# Side-chain recognition between a minibinder and an HPt domain

The starting design was an 85-residue minibinder that laid its second and third helices against a largely helical surface of the target, an HPt domain-containing protein from Bdellovibrionota.

Target sequence: MLILIFTRSTPISSLKNIPEELLPLIPGYLENRSKELLELRSLVSSNDLEGIKKIGHKLAGNAGSYGLPELGAIGAKLEESVIMDNINSLLNEYESLLKNYQEDISKL

Starting binder sequence: SKIEKAIRAEIVKQSNIQIKKLKKLVKESDDDETIKLMKHIIKLFKKLRKAAKKGGPVDKLVYRAQRALNLFQNGVDDAAKYNAN

Modelled complex:
Amino acid sequence: MLILIFTRSTPISSLKNIPEELLPLIPGYLENRSKELLELRSLVSSNDLEGIKKIGHKLAGNAGSYGLPELGAIGAKLEESVIMDNINSLLNEYESLLKNYQEDISKL
Amino acid sequence: SKIEKAIRAEIVKQSNIQIKKLKKLVKESDDDETIKLMKHIIKLFKKLRKAAKKGGPVDKLVYRAQRALNLFQNGVDDAAKYNAN
Repeated sequence: MLILIFTRSTPISSLKNIPEELLPLIPGYLENRSKELLELRSLVSSNDLEGIKKIGHKLAGNAGSYGLPELGAIGAKLEESVIMDNINSLLNEYESLLKNYQEDISKL
Repeated sequence: SKIEKAIRAEIVKQSNIQIKKLKKLVKESDDDETIKLMKHIIKLFKKLRKAAKKGGPVDKLVYRAQRALNLFQNGVDDAAKYNAN
């Protein structure tokens, strides 16, 4: 008999810890991040490293204050990154986090 | 009543301190998202200050304003780890 040990890897990033008083700001913040992800992908296509660093810097500076520190970490990595393949991997991570946050929003 | 009056006066004083600090940070910030957040927290403290002055209930408003400020401060501390320029 095979026993399948199923390790649950639930989303680490969760809106659970965000004070109720800040929740009204979160949908707009996330929508701006979704637009910013599209801008970042465009900047990758045009090889605009300076534009990517500027967005990364701002994301690193504000995401933790909204209770989304994992986005802040991605911003910091974007700010340091110079290789487009590495940046694309970070943008895939960014997209995945936004998807999880949007699912959490829909449950409120 | 004497104790309640003193507690309300302290709430007004502390709300004024936090509003002043946050307004200064708004003027120094060039990040629209951080400005929106700080302005929201200012509104929470203004609501608390108003309730304290008018004799309305304050306990939930104190809790709400403090939670929002604590999250903001934690985020500022996290951002400092990235050595933002």

On the binder's second helix, Glu33 formed a salt bridge with target Arg33, and Leu37 rested against target Leu22, Ser65 and Tyr66. Asp31, in the preceding loop, hydrogen-bonded to target Asn62. Along the third helix, Arg64 paired with target Glu21, Leu71 met target Pro19 and Gly67, and Tyr82 lay across target Ala60, Gly72 and Ala76.

All structures and binding effects described here came from a prediction model, not from laboratory tests. Each variant was made from, and compared with, the best binder up to that point, called the parent.

## 1. Positions 71 and 75

Mutating leucine 71 to isoleucine and glycine 75 to alanine lowered the predicted affinity. Ile71 exchanged target Gly67 for Leu22, and Ala75 pressed on target Gly64 and Ser65, which glycine had only grazed. The binder shifted, losing the salt bridge from its Arg64 and the contacts of its Leu37 and Ala68 with target Leu22. The branched isoleucine or the added methyl group may have disturbed a close fit.

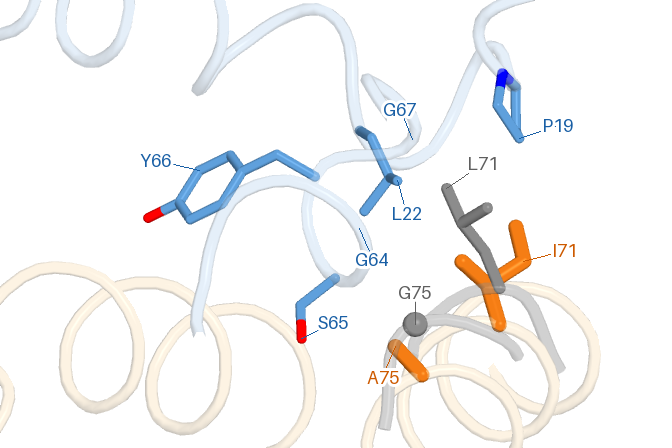
Leucine 71 to isoleucine and glycine 75 to alanine near target Pro19, Leu22, Gly64 and Ser65, with old side chains gray, new ones orange and target residues blue. Dashes in these pictures mark polar contacts in a single prediction; the text counts only contacts that most of the models share.

## 2. Positions 36 and 79

The computed effect of lysine 36 to histidine with alanine 79 to glutamine was unfavorable. His36 settled against target Leu25, and Gln79 added a hydrogen bond to the backbone of target Gly61, but binder Tyr82 lost target Ala60. New polar contacts need not pay, since the groups involved must first give up water.

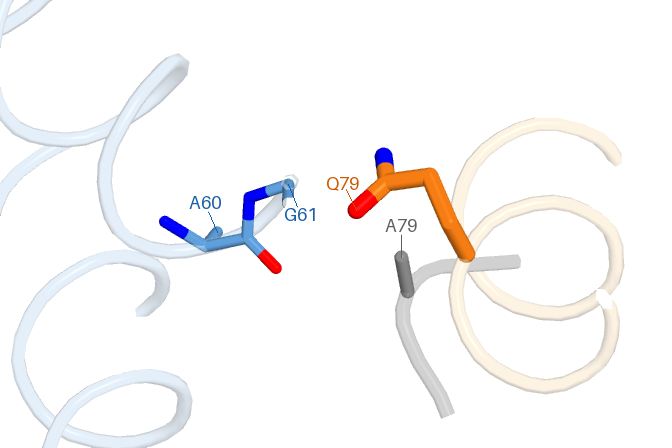
Alanine 79 to glutamine, with target Ala60 and Gly61.

## 3. Positions 31 and 82

The variant carrying aspartate 31 to leucine and tyrosine 82 to phenylalanine was predicted to be a far weaker binder. No reliable pose emerged. Leucine could not reproduce the aspartate's hydrogen bond to target Asn62, and phenylalanine lacked the tyrosine hydroxyl, but their effects could not be separated.

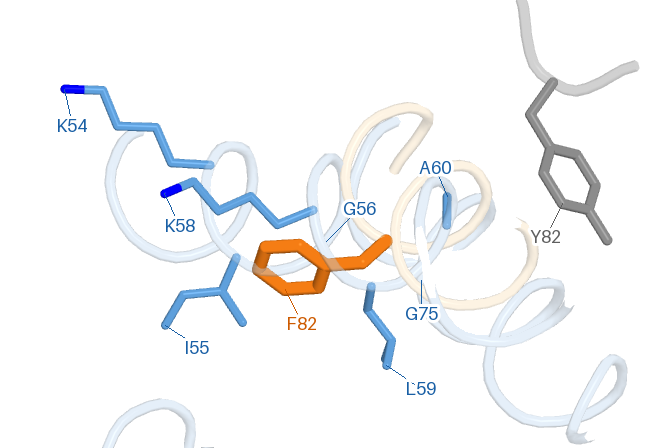
Tyrosine 82 to phenylalanine, overlaid on the parent's pose, near target Lys58, Leu59 and Ala60.

## 4. Positions 33, 40, 44 and 85

After glutamate 33 to tryptophan, histidine 40 to lysine, leucine 44 to tyrosine and asparagine 85 to tyrosine, modelled affinity was reduced. Trp33 lay against target Gly28, Tyr29, Asn32 and Tyr66 but could not pair with Arg33. Lys40 lost the histidine's hydrogen bond to the backbone of target Glu21. Tyr44 still met that glutamate, and Tyr85 found no lasting partner. The added bulk apparently did not compensate for the lost polar interactions.

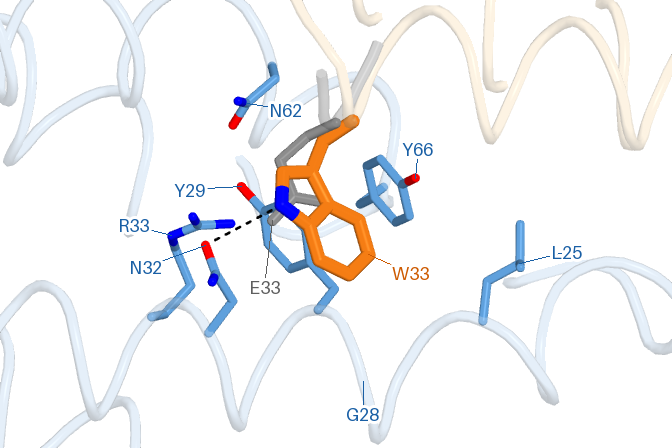
Glutamate 33 to tryptophan among target Tyr29, Asn32, Arg33 and Tyr66.

## 5. Position 73

Glutamine 73 to tryptophan proved favorable for predicted binding, and this variant became the parent. Neither side chain on the third helix touched the target consistently, so the contacts did not explain the gain.

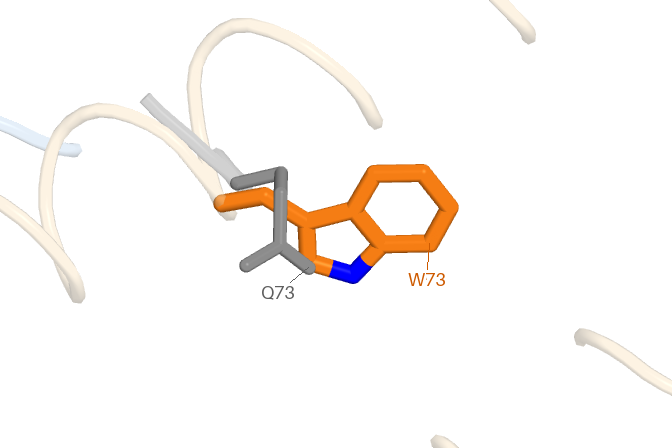
Glutamine 73 to tryptophan, with no target residue near enough to draw.

## 6. Positions 44 and 71

Mutating leucine 44 to lysine and leucine 71 to histidine sharply lowered the expected affinity. Despite its complementary charge, Lys44 scarcely reached target Glu21, against which leucine had packed. His71 kept target Pro19 and Leu22 but lost Gly67, and binder Tyr82 left target Ala60. Both substitutions made the surface more polar and plausibly weakened its packing.

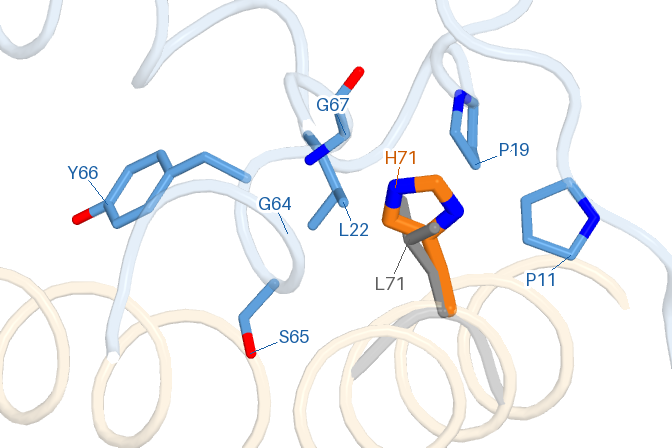
Leucine 71 to histidine, with the parent overlaid on the new pose, near target Pro19, Leu22 and Gly67.

## 7. Positions 33 and 37

The computed effect of glutamate 33 to glutamine with leucine 37 to valine was strongly unfavorable. Neutral Gln33 lost the salt bridge to target Arg33 and the hydrogen bond to Asn32, while the shorter Val37 no longer reached target Leu22. Binder Leu71 moved off target Pro19, and binder Phe72 lost a backbone hydrogen bond to target Ser65. Conservative-looking mutations had removed both charge and reach.

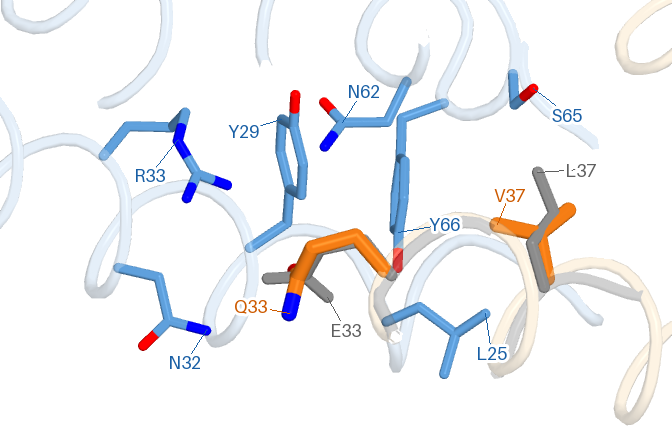
Glutamate 33 to glutamine and leucine 37 to valine, with the parent overlaid on the new pose, near target Asn32, Arg33, Ser65 and Tyr66.

## 8. Positions 33, 44, 79 and 82

Combining glutamate 33 to threonine, leucine 44 to asparagine, alanine 79 to asparagine and tyrosine 82 to phenylalanine gave a much weaker predicted binder. Thr33 lost target Arg33 and Asn32, and Asn44 only brushed target Glu21. Phe82 gave up target Ala60 and the hydrogen bond that the parent's tyrosine made to the backbone of target Ala73. A new bond from Asn79 to the backbone of target Gly61 evidently did not offset these losses.

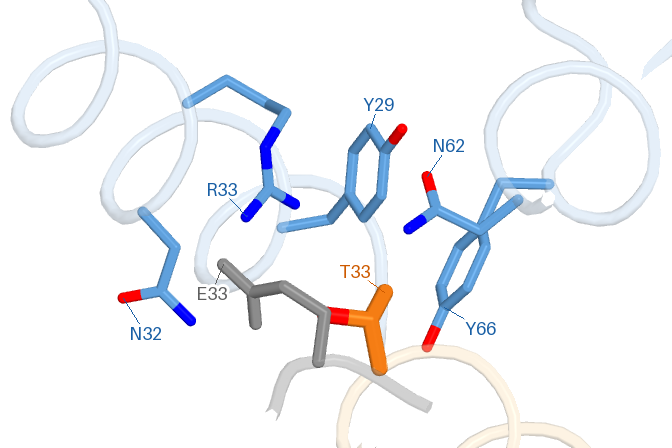
Glutamate 33 to threonine beside target Tyr29, Arg33, Asn62 and Tyr66.

## 9. Positions 33 and 74

After glutamate 33 to aspartate and asparagine 74 to serine, modelled affinity improved, and both mutations were carried forward. Asp33 packed less extensively than glutamate but retained the salt bridge to target Arg33, the hydrogen bond to Asn32 and a backbone hydrogen bond to Tyr66. A shorter acid has less flexibility to lose on binding, which may have helped. Position 74 had no steady target partner before or after, although a contribution from serine could not be excluded.

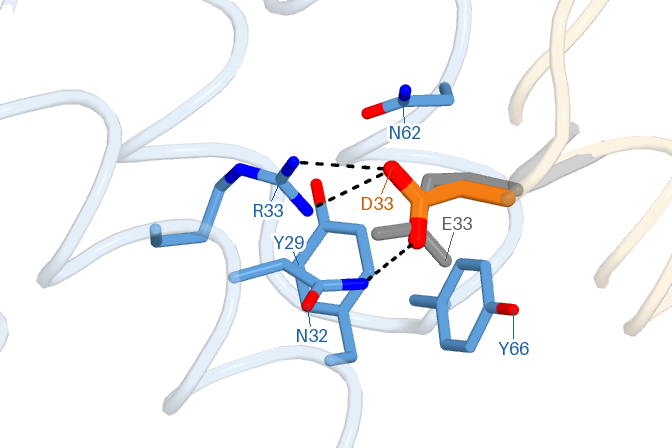
Glutamate 33 to aspartate, with target Tyr29, Asn32, Arg33 and Tyr66.

## 10. Positions 69 and 81

Leucine 69 to asparagine with lysine 81 to tryptophan had no appreciable effect on predicted binding, and the parent was retained. Both positions lay on the third helix without engaging the target. Binder Phe72 gained packing against target Ser65, with no evident benefit.

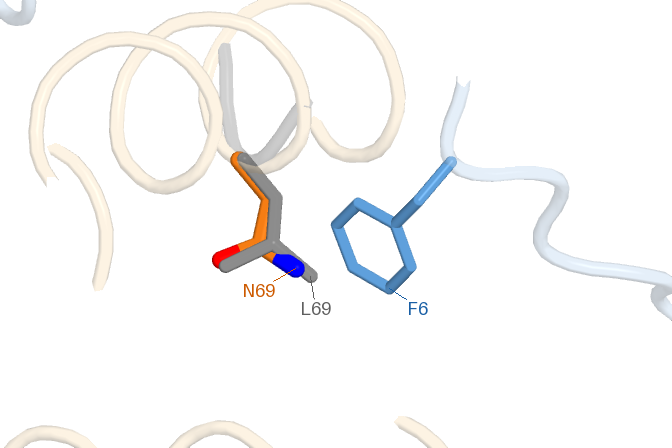
Leucine 69 to asparagine, with the parent overlaid on the new pose and target Phe6 drawn.

## 11. Position 69

Mutating leucine 69 to asparagine alone left the expected affinity about the same, and the mutation was not kept. Asn69 remained clear of the target, while binder Ala68 and Phe72 gained packing on target Leu22 and Ser65, respectively. Comparison with the preceding variant suggested that Trp81 had also mattered little there.

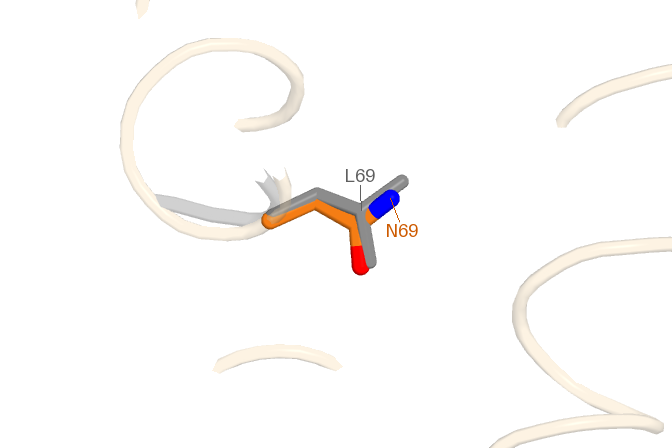
Leucine 69 to asparagine, with no target residue within drawing range.

## 12. Positions 37, 44, 79 and 83

The computed effect of leucine 37 to asparagine, leucine 44 to methionine, alanine 79 to serine and asparagine 83 to aspartate was markedly unfavorable. Asn37 hydrogen-bonded to the backbone of target Ser65 but abandoned Leu22, leaving an amide in a largely nonpolar site, a plausible cost. Met44 still met target Glu21, Ser79 rested on target Gly61, and Asp83 lost the asparagine's faint contacts. Binder Tyr82 also lost its hydrogen bond to target Ala73.

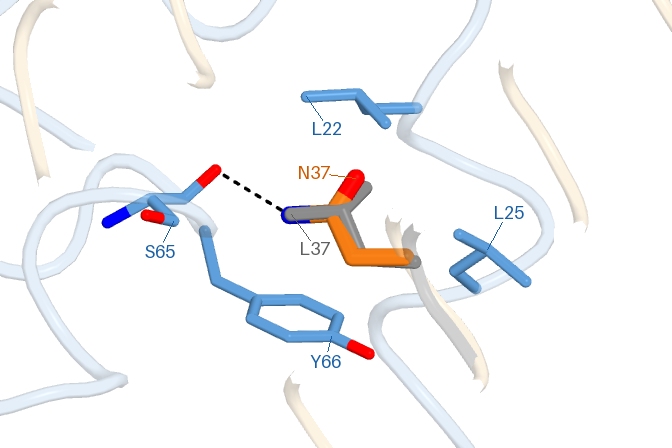
Leucine 37 to asparagine, with the parent overlaid on the new pose, among target Leu22, Leu25, Ser65 and Tyr66.

## 13. Positions 37, 75, 79 and 82

The variant with leucine 37 to methionine, glycine 75 to serine, alanine 79 to aspartate and tyrosine 82 to histidine was a weaker predicted binder. Met37 extended the leucine's contacts to target Leu25, Ser75 hydrogen-bonded to the backbone of target Ser65, and Asp79 made only glancing contact. His82, however, left the target patch of Ala60, Gly72, Ala73 and Ala76 that tyrosine had covered. Binder Leu71 lost target Gly67 and binder Phe72 its backbone hydrogen bond, suggesting a less well seated third helix.

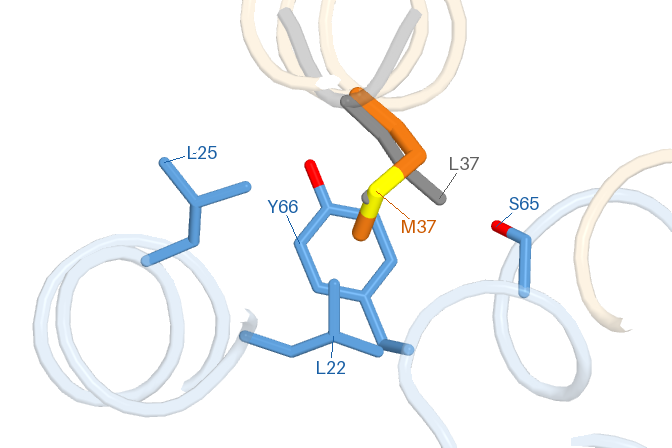
Leucine 37 to methionine among target Leu22, Leu25, Ser65 and Tyr66.

## 14. Positions 33, 57, 75 and 83

After aspartate 33 to glutamate, proline 57 to aspartate, glycine 75 to alanine and asparagine 83 to lysine, modelled affinity was greatly reduced. Glu33 recovered its broader packing and kept the salt bridge. Loop position 57 stayed off the target, and Lys83 only skimmed target His57. Ala75 again pressed on target Gly64 and Ser65, while binder Leu71 lost target Gly67 and binder Phe72 its backbone hydrogen bond. This recurring disturbance suggested crowding at position 75, though no variant isolated it.

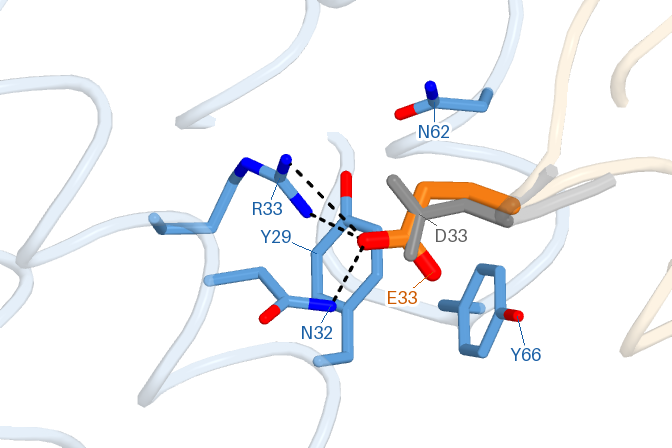
Aspartate 33 to glutamate, with target Tyr29, Asn32, Arg33, Asn62 and Tyr66.

## 15. Positions 36, 64, 78 and 81

Lysine 36 to isoleucine, arginine 64 to lysine, aspartate 78 to leucine and lysine 81 to tryptophan were together favorable for predicted binding, and all passed into the new parent. Lys64 preserved a positive charge against target Glu21. Ile36 touched target Leu25 and Tyr66 only lightly, Leu78 grazed target Pro69 as aspartate had, and Trp81 stayed clear. The interface rim became less charged, but the contacts offered no clear explanation for the gain.

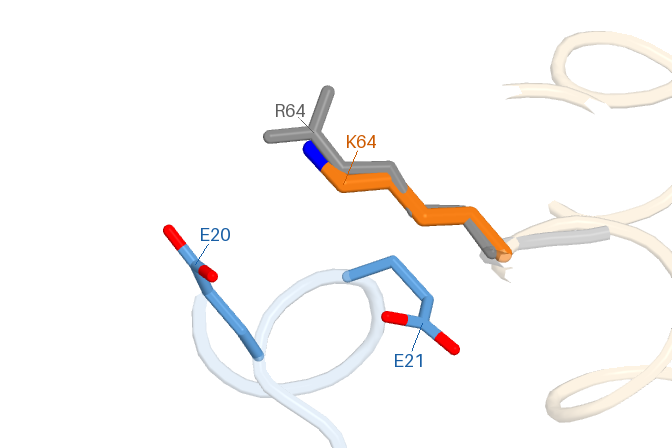
Arginine 64 to lysine beside target Glu20 and Glu21.

## 16. Position 83

Mutating asparagine 83 to arginine neither raised nor lowered the expected affinity appreciably, and the parent stood. Near the end of the third helix, both side chains merely brushed target His57, so the added charge found no firm partner.

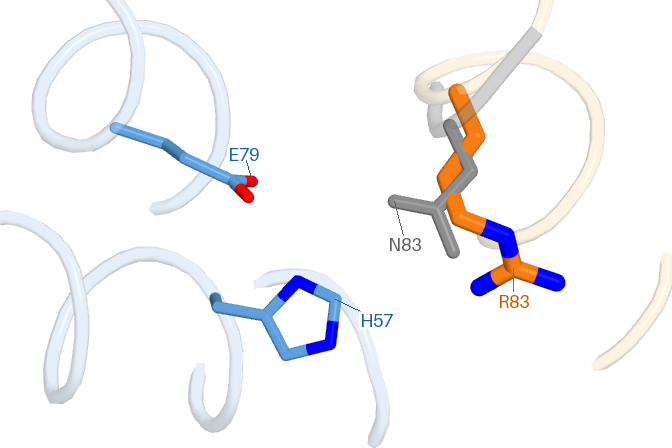
Asparagine 83 to arginine near target His57 and Glu79.

## 17. Positions 37 and 72

The computed effect of leucine 37 to histidine with phenylalanine 72 to leucine was strongly unfavorable. His37 met the same target residues, Leu22, Ser65 and Tyr66, and Leu72 kept the backbone hydrogen bond to Ser65, yet the binder shifted. A polar ring may have suited the leucine's site poorly, or the smaller residue at 72 may have altered the binder's own packing.

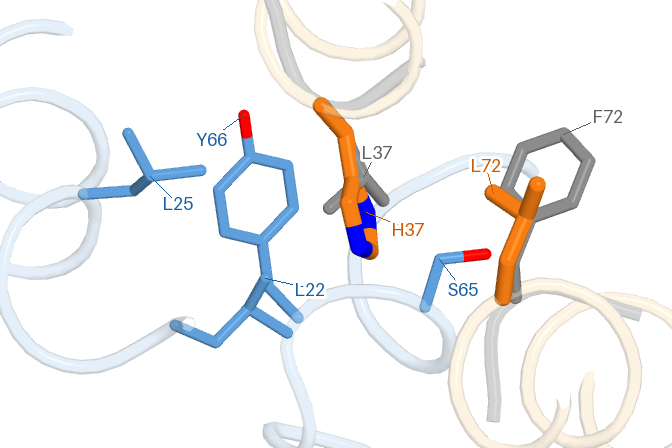
Leucine 37 to histidine and phenylalanine 72 to leucine, with target Leu22, Leu25, Ser65 and Tyr66.

## 18. Positions 31, 33, 72 and 79

The variant bearing aspartate 31 to glutamine, aspartate 33 to alanine, phenylalanine 72 to leucine and alanine 79 to lysine was predicted to bind far more weakly. The model could not place it with confidence. It lacked the acids that had engaged target Lys58, Asn62 and Arg33, and it put a long cation where alanine had fitted against target Gly61. Any of these mutations, or the one at 72, could have contributed.

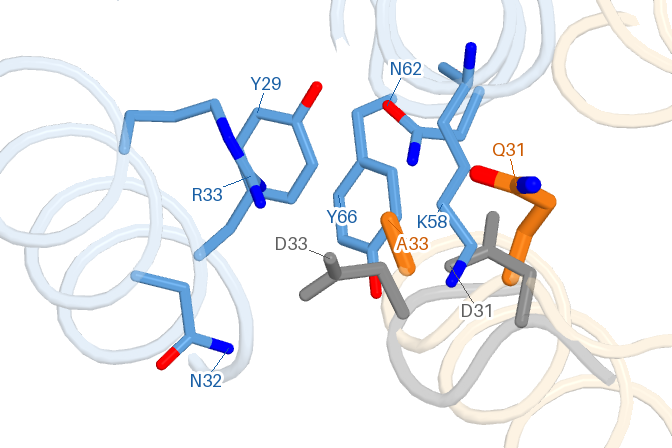
Aspartate 31 to glutamine and aspartate 33 to alanine, overlaid on the parent's pose, near target Asn32, Arg33, Lys58 and Asn62.

## What the predictions favored

The best design was variant 15, which had a confidently modelled interface and far better predicted binding than the start. It differed from the start at Asp33, Ile36, Lys64, Trp73, Ser74, Leu78 and Trp81.

Final binder sequence: SKIEKAIRAEIVKQSNIQIKKLKKLVKESDDDDTIILMKHIIKLFKKLRKAAKKGGPVDKLVYKAQRALNLFWSGVDLAAWYNAN

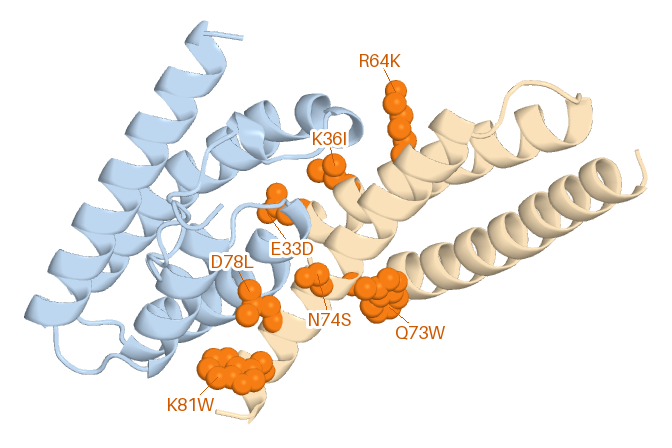
The final complex, with the target pale blue, the binder pale orange and side chains that differ from the start as orange spheres.

Because most mutations came in groups, individual preferences remained inferences. The predictions favored acids at binder positions 31 and 33, facing target Lys58, Asn62, Asn32 and Arg33, with aspartate at both in the best design. They favored leucine at 37 and 71, against the target surface formed by Pro19, Leu22 and Ser65 to Gly67. Around target Glu21, the binder used His40 for a backbone hydrogen bond, Leu44 and Lys64 for packing, and Arg67 for a salt bridge.

Farther along the third helix, the favored arrangement kept Phe72 with its backbone bond to target Ser65, small Gly75 and Ala79 opposite target Gly64 and Gly61, and Tyr82 spread over target Gly72, Ala73 and Ala76. Positions 69 and 83 tolerated the polar substitutions tried singly. The changes to avoid, on these predictions, were removing either acid, replacing the interface leucines with shorter or polar residues, and enlarging positions 75 or 79, even when doing so offered a new hydrogen bond.